A binder at this site on the antibiotic biosynthesis monooxygenase from Dyella faces a mixed chemical problem. Aliphatic and aromatic side chains from helices, strands and loops lie among charged ones, so the binder has to cover greasy surface without leaving polar groups cut off from both water and a partner. Every structure and binding outcome here comes from computation, and none from experiment.

The target sequence is: MPNRSLFAVVFEVKPHPAYKDDYLRIAAGLRPALTKVPGFLENERFRSCSRDGYLLSLSLWDNEKALVQWRTLEQHHAAQVRGREGVLDDYRIRVGEVTRVAGRFADRHIGWMRQDQTQVGQVTALTIVDGILPRDCALNQLIDAARPQVLDHDVFEHFNTGERSAVLAGWHTQQEADDFAELAIRGSDAGANIYAIRVIRDYSLKDRREAPQYYPTNR

The starting design, a helical minibinder of 89 residues, is: SMSVAEVRSLMQQIQRVVRRLQNDPGDNVQELLRELRRLAREFMMGDFDVDDLSDDDKKSERLTMLMLHVVFIMFNDPEMLDMVEEFMQ

This is the structural model for those sequences.
Amino acid sequence: MPNRSLFAVVFEVKPHPAYKDDYLRIAAGLRPALTKVPGFLENERFRSCSRDGYLLSLSLWDNEKALVQWRTLEQHHAAQVRGREGVLDDYRIRVGEVTRVAGRFADRHIGWMRQDQTQVGQVTALTIVDGILPRDCALNQLIDAARPQVLDHDVFEHFNTGERSAVLAGWHTQQEADDFAELAIRGSDAGANIYAIRVIRDYSLKDRREAPQYYPTNR
Amino acid sequence: SMSVAEVRSLMQQIQRVVRRLQNDPGDNVQELLRELRRLAREFMMGDFDVDDLSDDDKKSERLTMLMLHVVFIMFNDPEMLDMVEEFMQ
């Protein structure tokens, strides 16, 4: 059976505080159904340690459905914001192909399906390191190693334990993201999951330029 | 335009489908997601004013919107998520 490609959906979200408990409850109730979706591999959810109310959802897939090639020069919908309040205060979705992997999915053939990358923002590549324990100081060393080149980063913890951490780091180049992943692989415990990701689509609540567009009347 | 009663009925249908996904998806997950996409399109593209809803219907609208966001995020349906975000505004 041929190894399949590995794709990541990196979703950062801040639910409106009034709806955070409902958000978490709805998501938890839906998890069993998610395992029945063709192509689904894994979902992990985390809390930000530094940004109050922010959550990270990392999903892994064996197909590129979320990567449907889409590009437009239109910016029309942002000017229509009014009249309904959102249930999410902020979010950002980055979708891409995994270019380096260690841990659970290390046996996949990766990095060969797509050559395109996001055209928005300065972060074109990500590294996720999941499994760092706070008391062994590995997290601080990993962050310190990143500081000259890293464009942004955040530290997360798993919902059910405060003893495991995850780092999400954003880079200008794929080489930087891949190099950081290799450094993390050499420095991490055997149980860590590490992903370097080529960002193909990057969109948020406010920046919709790379969001797949829905055109109910124009197509 | 949609009446308040039509909006209420549509919200109830959406919530029912989401609860079925939560409680008894079985082999029906793709069918339930297809139905949800159809209902979400009708709801988001409907011509009504949230301010005309009763307090109870406004609460239902908030829950409906939250459910749509969570489902389309978790099930990796970015086209429907874009629809929800673009037309929510």
């Amino acid at each position: 059976m041929p190894n399949r490609s590995l794709f990541a959906v990196v979703f950062e979200v801040k639910p409106h505080p009034a709806y955070k408990d409902d958000y978490l409850r709805i998501a938890a109730g839906l998890r069993p159904a998610l395992t029945k979706v063709p192509g689904f591999l894994e979902n992990e959810r985390f809390r930000s340690c530094s940004r109050d109310g922010y959550l990270l959802s990392l999903s892994l897939w064996d197909n590129e459905k979320a990567l449907v090639q889409w590009r437009t020069l239109e910016q029309h919908h942002a000017a229509q914001v009014r009249g309904r309040e959102g249930v999410l205060d902020d979010y950002r979705i980055r979708v891409g192909e995994v270019t380096r992997v260690a841990g659970r999915f290390a046996d996949r053939h990766i990095g060969w399906m797509r050559q395109d990358q996001t055209q928005v923002g300065q972060v074109t590549a990500l590294t996720i390191v999941d499994g760092i324990l706070p008391r062994d100081c590995a997290l601080n060393q990993l962050i310190d190693a990143a500081r000259p080149q890293v464009l942004d980063h955040d530290v997360f913890e798993h919902f059910n334990t405060g003893e495991r951490s995850a780092v999400l780091a954003g880079w200008h180049t794929q080489q930087e993201a891949d190099d950081f992943a290799e450094l993390a692989i050499r420095g991490s415990d055997a149980g860590a999951n590490i992903y370097a990701i080529r960002v193909i689509r990057d969109y948020s609540l406010k920046d919709r330029r790379e969001a797949p567009q829905y055109y109910p009347t124009n197509r | 335009s949609m009446s308040v009663a039509e909006v209420r009925s549509l919200m109830q249908q959406i919530q029912r489908v989401v609860r079925r996904l939560q409680n008894d998806p079985g082999d029906n997950v793709q069918e339930l997601l297809r139905e949800l996409r159809r209902l979400a399109r009708e709801f988001m593209m409907g011509d009504f004013d949230v301010d005309d809803l009763s307090d109870d219907d406004k609460k239902s609208e908030r829950l409906t919107m939250l459910m749509l966001h969570v489902v389309f995020i978790m099930f990796n349906d970015p086209e429907m998520l874009d629809m929800v975000e673009e037309f929510m505004q």

Each round makes substitutions in the current lead, the best design so far, and is compared with it.

## Round 1: V70W+F75W

What do two tryptophans, V70W+F75W, do in binder helix 3? Predicted affinity decreases sharply, and the starting design remains the current lead. Binder V70 rests against target Y23, I26 and A27, while F75 covers target L30, A33, L34 and V37. The variant cannot be placed reliably on the target. Crowding is a plausible cause, but neither tryptophan is tested alone.

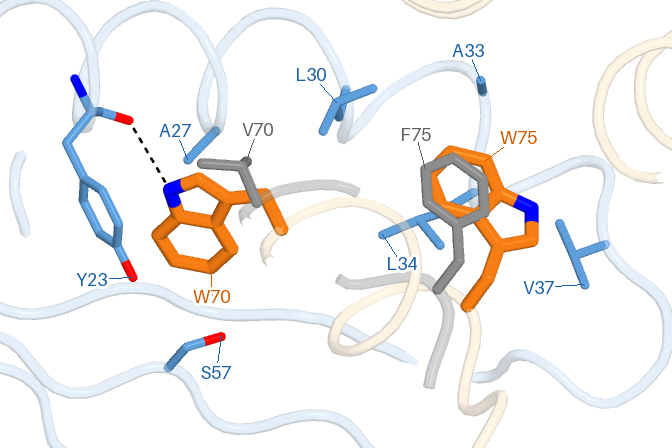
V70W+F75W near target Y23, A27, L30 and L34, with old side chains gray, new ones orange and target residues blue. These views use one predicted model apiece and draw its polar contacts as dashes; the text goes by what most predictions agree on, which may be fewer bonds.

## Round 2: V29L+H69V

How does the binder respond to V29L+H69V? The modelled interaction gets much weaker, and the pair is dropped. In helix 2, V29 meets target A33 and K36; in helix 3, H69 lies against target V87 and L88. No dependable binding arrangement emerges for the variant, so there are no new contacts to show which substitution does the damage.

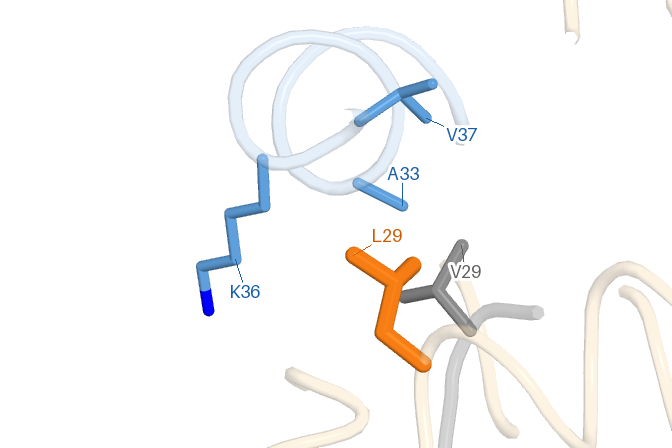
V29L beside target A33, K36 and V37.

## Round 3: V29L+V70Y

What about the pairing V29L+V70Y? It is inferior by the score and is set aside. Binder L29 keeps target K36 but loses A33, while Y70 adds target L30 to the valine's partners. The binder shifts, and its H69 and V71 lose target V87 and L30, respectively. The larger ring may displace helix 3, although the leucine could also contribute.

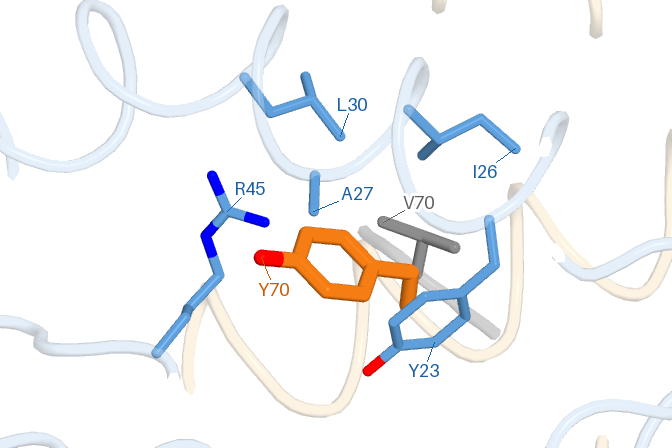
V70Y among target Y23, I26, A27 and L30.

## Round 4: Q22L+L66N

What follows from exchanging polar and nonpolar character with Q22L+L66N? Predicted affinity decreases, so the current lead stands. In helix 1, L22 retains target G29 and L30 and adds I26. In helix 3, L66 nestles among target Y19, D22, Y23, I26 and V87, which N66 only grazes. A small amide probably suits this largely nonpolar patch poorly, though its effect is not isolated.

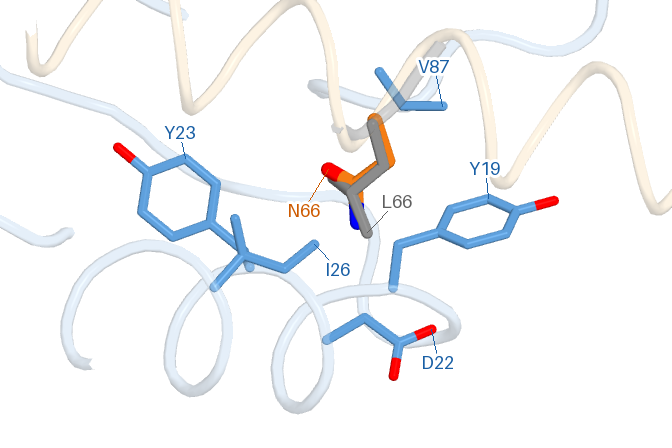
L66N with target Y19, D22, Y23, I26 and V87.

## Round 5: R41P

What does R41P do in binder helix 2? The variant is far inferior by the score and is discarded. R41 lies against target Y214 and hydrogen-bonds to it, whereas the proline variant yields no trustworthy complex. Proline lacks the backbone hydrogen needed for helical hydrogen bonding, so a distorted helix may matter more than the missing side chain.

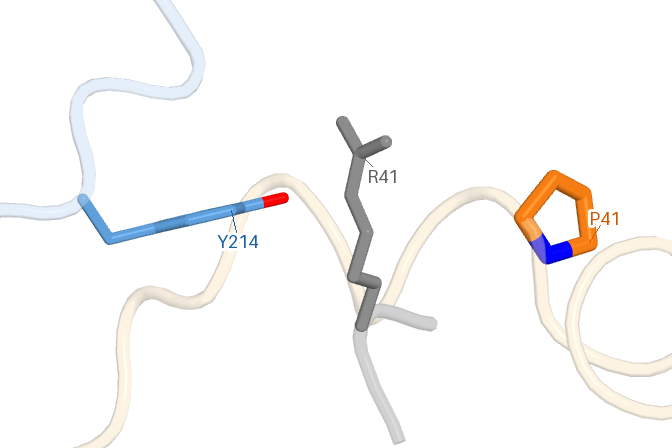
R41P near target Y214, with the variant laid onto the earlier design's pose.

## Round 6: Q22H

How does Q22H fare in helix 1? The modelled interaction gets weaker, and glutamine stays. Binder Q22 touches target G29 and L30, but H22 reaches only G29. The rigid ring may follow this target helix less well than a flexible side chain, and new contacts elsewhere, including binder N76 with target A66, apparently do not compensate.

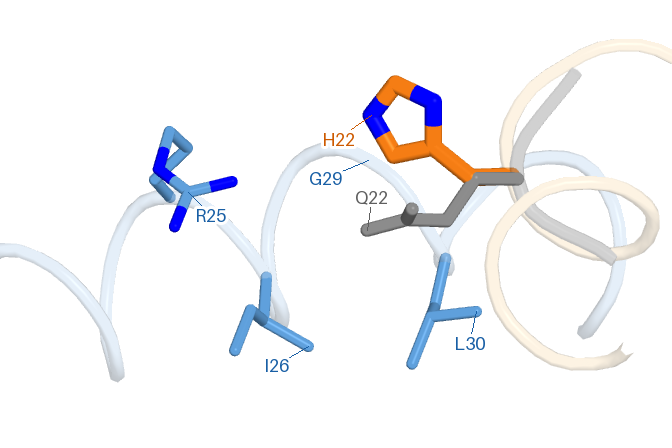
Q22H alongside target R25, I26, G29 and L30.

## Round 7: H69R

What happens when H69R puts arginine in helix 3? A large decrease in predicted affinity rules it out. Binder H69 contacts target V87 and L88, while R69 holds only L88. Farther away, binder R41 loses target Y214, although hydrogen bonds to target Y19 and Y91 appear. A long, charged side chain probably fits these nonpolar neighbors less well than a compact ring.

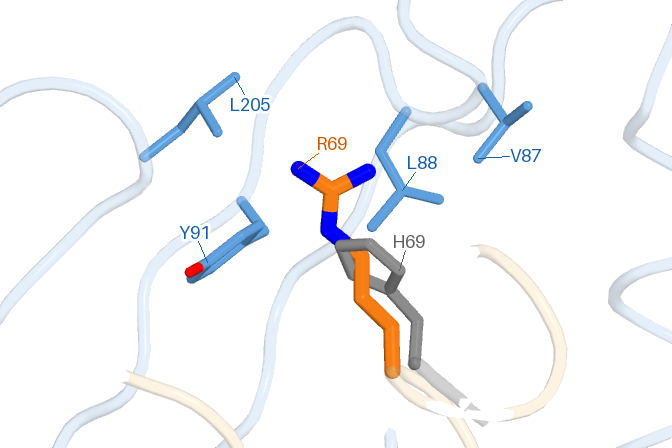
H69R with target V87, L88, Y91 and L205.

## Round 8: E61L+D82G

What is the effect of removing two acids with E61L+D82G? Predicted affinity increases, and this variant becomes the current lead. In helix 3, E61 only brushes target R84, and L61 has no lasting partner. In helix 4, D82 forms a salt bridge with target R208, touches P212 and hydrogen-bonds to the Y214 backbone; G82 merely skims P212.

Those local losses do not explain the gain. Elsewhere, binder D27 gains a salt bridge to target K36, and binder R62 and I73 reach target V87 and I93, respectively, while binder R41 loses target Y214. The interface may settle more favorably overall, but neither substitution can take the credit alone.

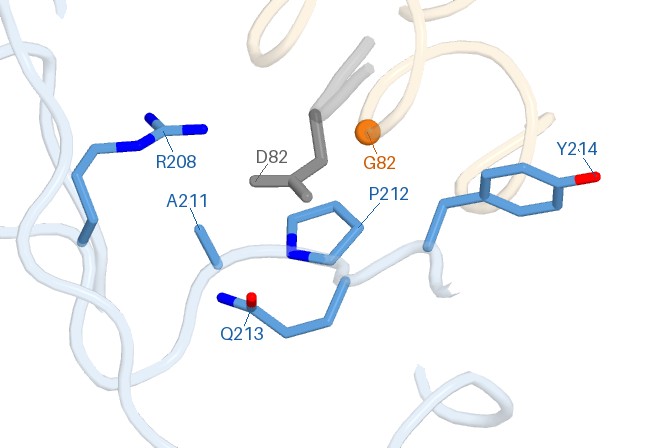
D82G near target R208, P212 and Y214.

## Round 9: V18L+R62F

Where does V18L+R62F rank? It is inferior by the score, and neither substitution is kept. In helix 1, V18 has a marginal contact with target L30 that L18 lacks. In helix 3, R62 lies against target Y19 and V87, while F62 trades Y19 for target E85. Phenylalanine cannot offer these polar groups the hydrogen bonds that arginine can, which may account for part of the decline.

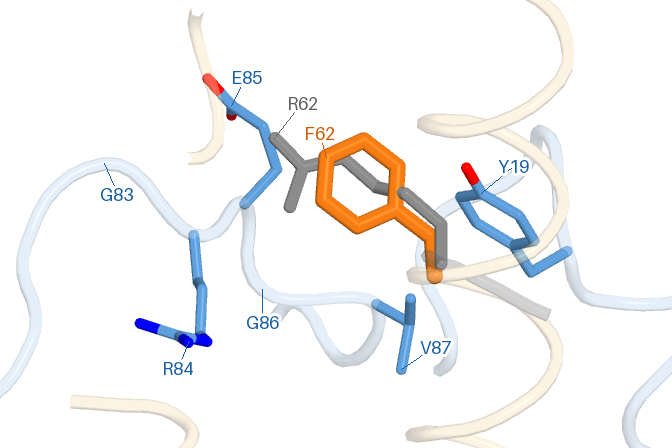
R62F beside target Y19, E85 and V87.

## Round 10: F48Y+E86Q

What comes of the conservative pair F48Y+E86Q? The modelled interaction gets stronger, and both substitutions enter the current lead. Binder F48, in a loop, has no stable target contact, whereas Y48 lightly touches target Q80 and V81. In helix 4, Q86 settles against target Y214, which E86 only grazes. A neutral amide may sit more comfortably beside that ring, though the two contributions cannot be separated.

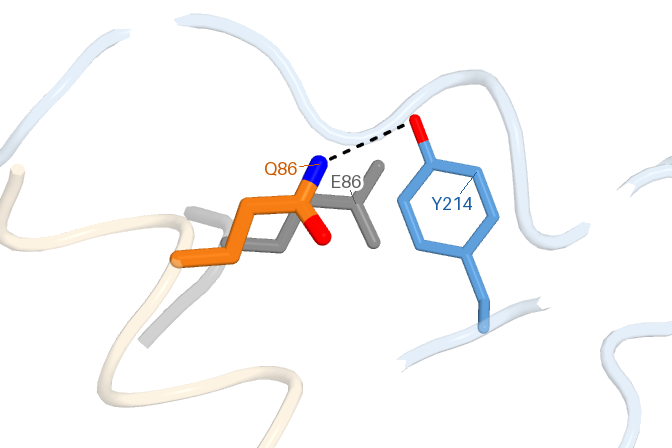
E86Q next to target Y214.

## Round 11: R62V

How does shortening a helix 3 side chain with R62V play out? Predicted affinity decreases, so arginine is retained. Binder V62 still touches target Y19 and V87 and adds E85, but arginine's hydrogen bond to Y19 is gone. Binder L66 also loses target Y19, and Q86 loses target Y214. Together with round 9, this suggests that position 62 benefits from a long hydrogen-bond donor.

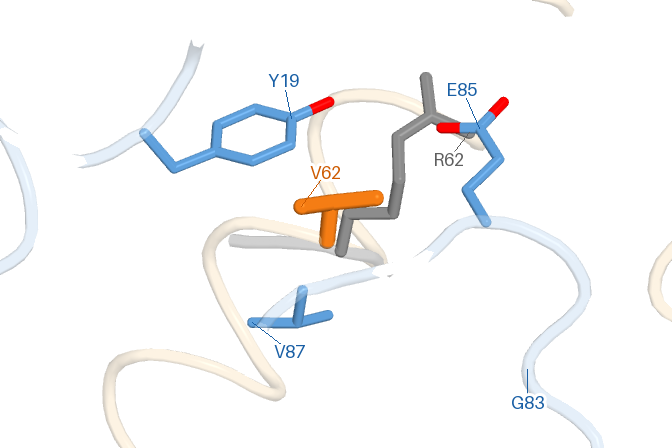
R62V among target Y19, E85 and V87.

## Round 12: M74E

What does an acid in helix 3, M74E, bring? The modelled interaction gets weaker, leaving the current lead in place. Binder M74 lies across target A27, L30 and R31. E74 instead makes a salt bridge with target R45 and a hydrogen bond with S57. These polar bonds probably fail to repay the lost nonpolar contact and the cost of stripping water from a carboxylate.

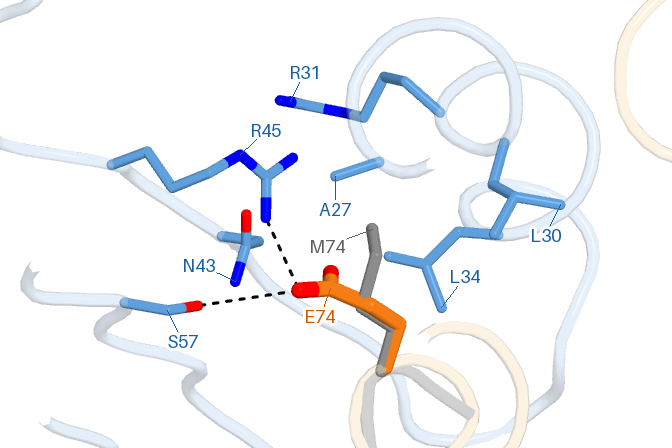
M74E with target A27, L30, R31, R45 and S57.

## Round 13: R41I+V50T

How does R41I+V50T compare? Predicted affinity is about unchanged, and the pair is not adopted. Binder R41 no longer has a consistent target partner, and I41 finds none. In the binder loop, T50 gives up valine's contact with target V81, while binder F87 gains a backbone hydrogen bond with target R82. Gains and losses may cancel, and the tolerance of isoleucine fits a proline-specific problem in round 5.

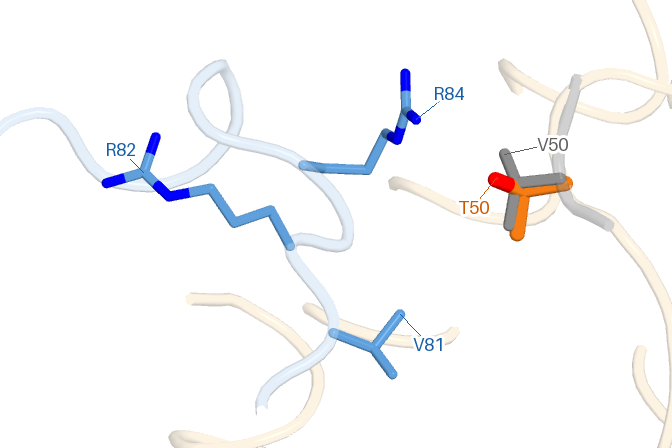
V50T near target V81, R82 and R84.

## Round 14: H69F

What does changing the ring with H69F do? The variant is superior by the score and takes over as the current lead. By now, binder H69 contacts target F11 and L88; F69 keeps both and adds Y91. A larger, nonpolar aromatic ring appears to match these neighbors well. That reading also fits the poor results with arginine and, less directly, with valine in a pair.

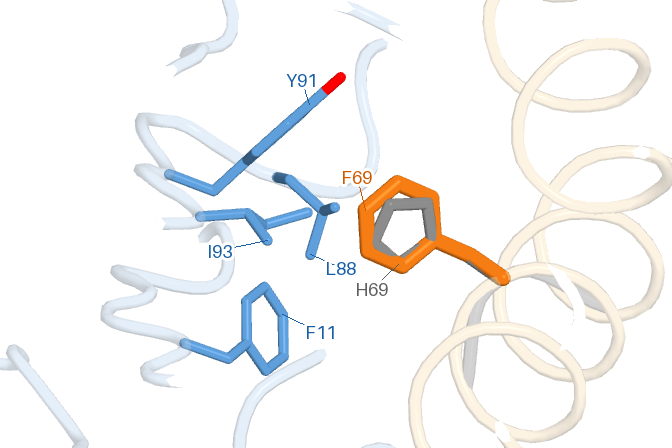
H69F among target F11, L88, Y91 and I93.

## Round 15: E79L

What results from E79L in binder helix 4? The modelled interaction stays about as strong, and the current lead keeps its glutamate. E79 has no persistent target contact, while L79 reaches target W70. Leucine against tryptophan is chemically reasonable, and the contacts do not explain why it brings no clear benefit.

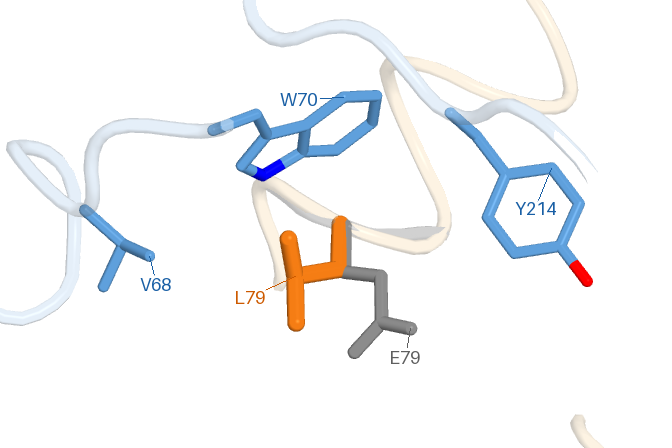
E79L with target V68, W70 and Y214.

## Round 16: L66I+V71A

How does helix 3 respond to L66I+V71A? The variant is roughly level by the score and is not carried forward. Binder I66 keeps target Y19, Y23, I26 and V87, losing only D22. A71 just brushes target L30, which V71 contacts more fully. Preserving the nonpolar contacts at position 66 may be enough, with position 71 playing a lesser part.

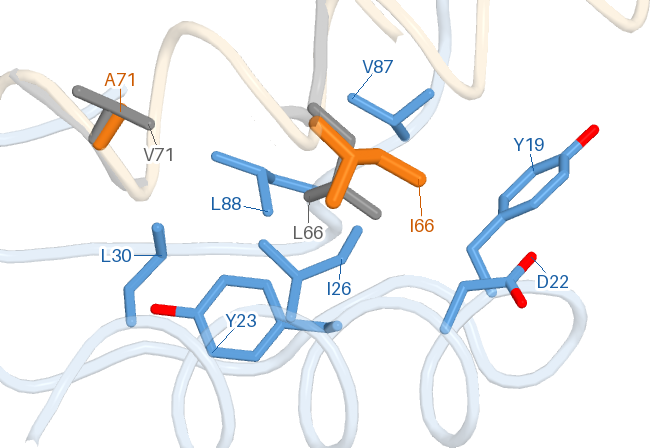
L66I+V71A near target Y19, Y23, I26, L30 and V87.

## The resulting design

The best design overall is the round 14 variant, which carries F48Y+E61L+H69F+D82G+E86Q. It is far superior to the start by the score, and its interface is predicted with confidence.

Its sequence is: SMSVAEVRSLMQQIQRVVRRLQNDPGDNVQELLRELRRLAREFMMGDYDVDDLSDDDKKSLRLTMLMLFVVFIMFNDPEMLGMVEQFMQ

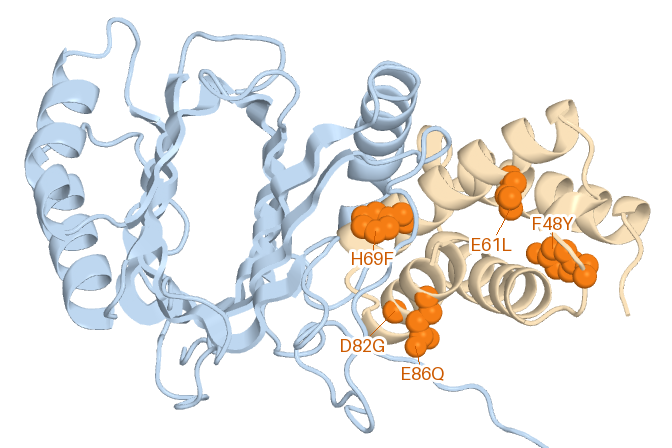
The whole final complex, with the target pale blue, the binder pale orange and side chains that differ from the start as orange spheres.

## What the predictions favor

Binder helix 3 carries most of the modelled interface: L66, V70, M74 and F75 follow the target surface from Y23 to V37, while F69 and I73 meet target F11. The predictions favor phenylalanine at 69, nonpolar methionine over an acid at 74 and, on the evidence of paired substitutions, leucine or isoleucine at 66 and a compact side chain at 70.

Around that core, they favor glutamine over histidine at binder position 22, and arginine at 62, which in the final model hydrogen-bonds to target Y19 and forms a salt bridge with target E85. In helix 4, binder E85 engages target Y91 and R208, and Q86 meets target Y214. Binder Y48, L61, G82 and Q86 are supported only in their pairs.

The predictions argue against charges at binder positions 69 and 74, against proline at 41 and, more tentatively, against bulky rings at 70 or a small polar residue at 66. Judge each new contact against what it displaces, since even an added salt bridge can accompany lower predicted affinity.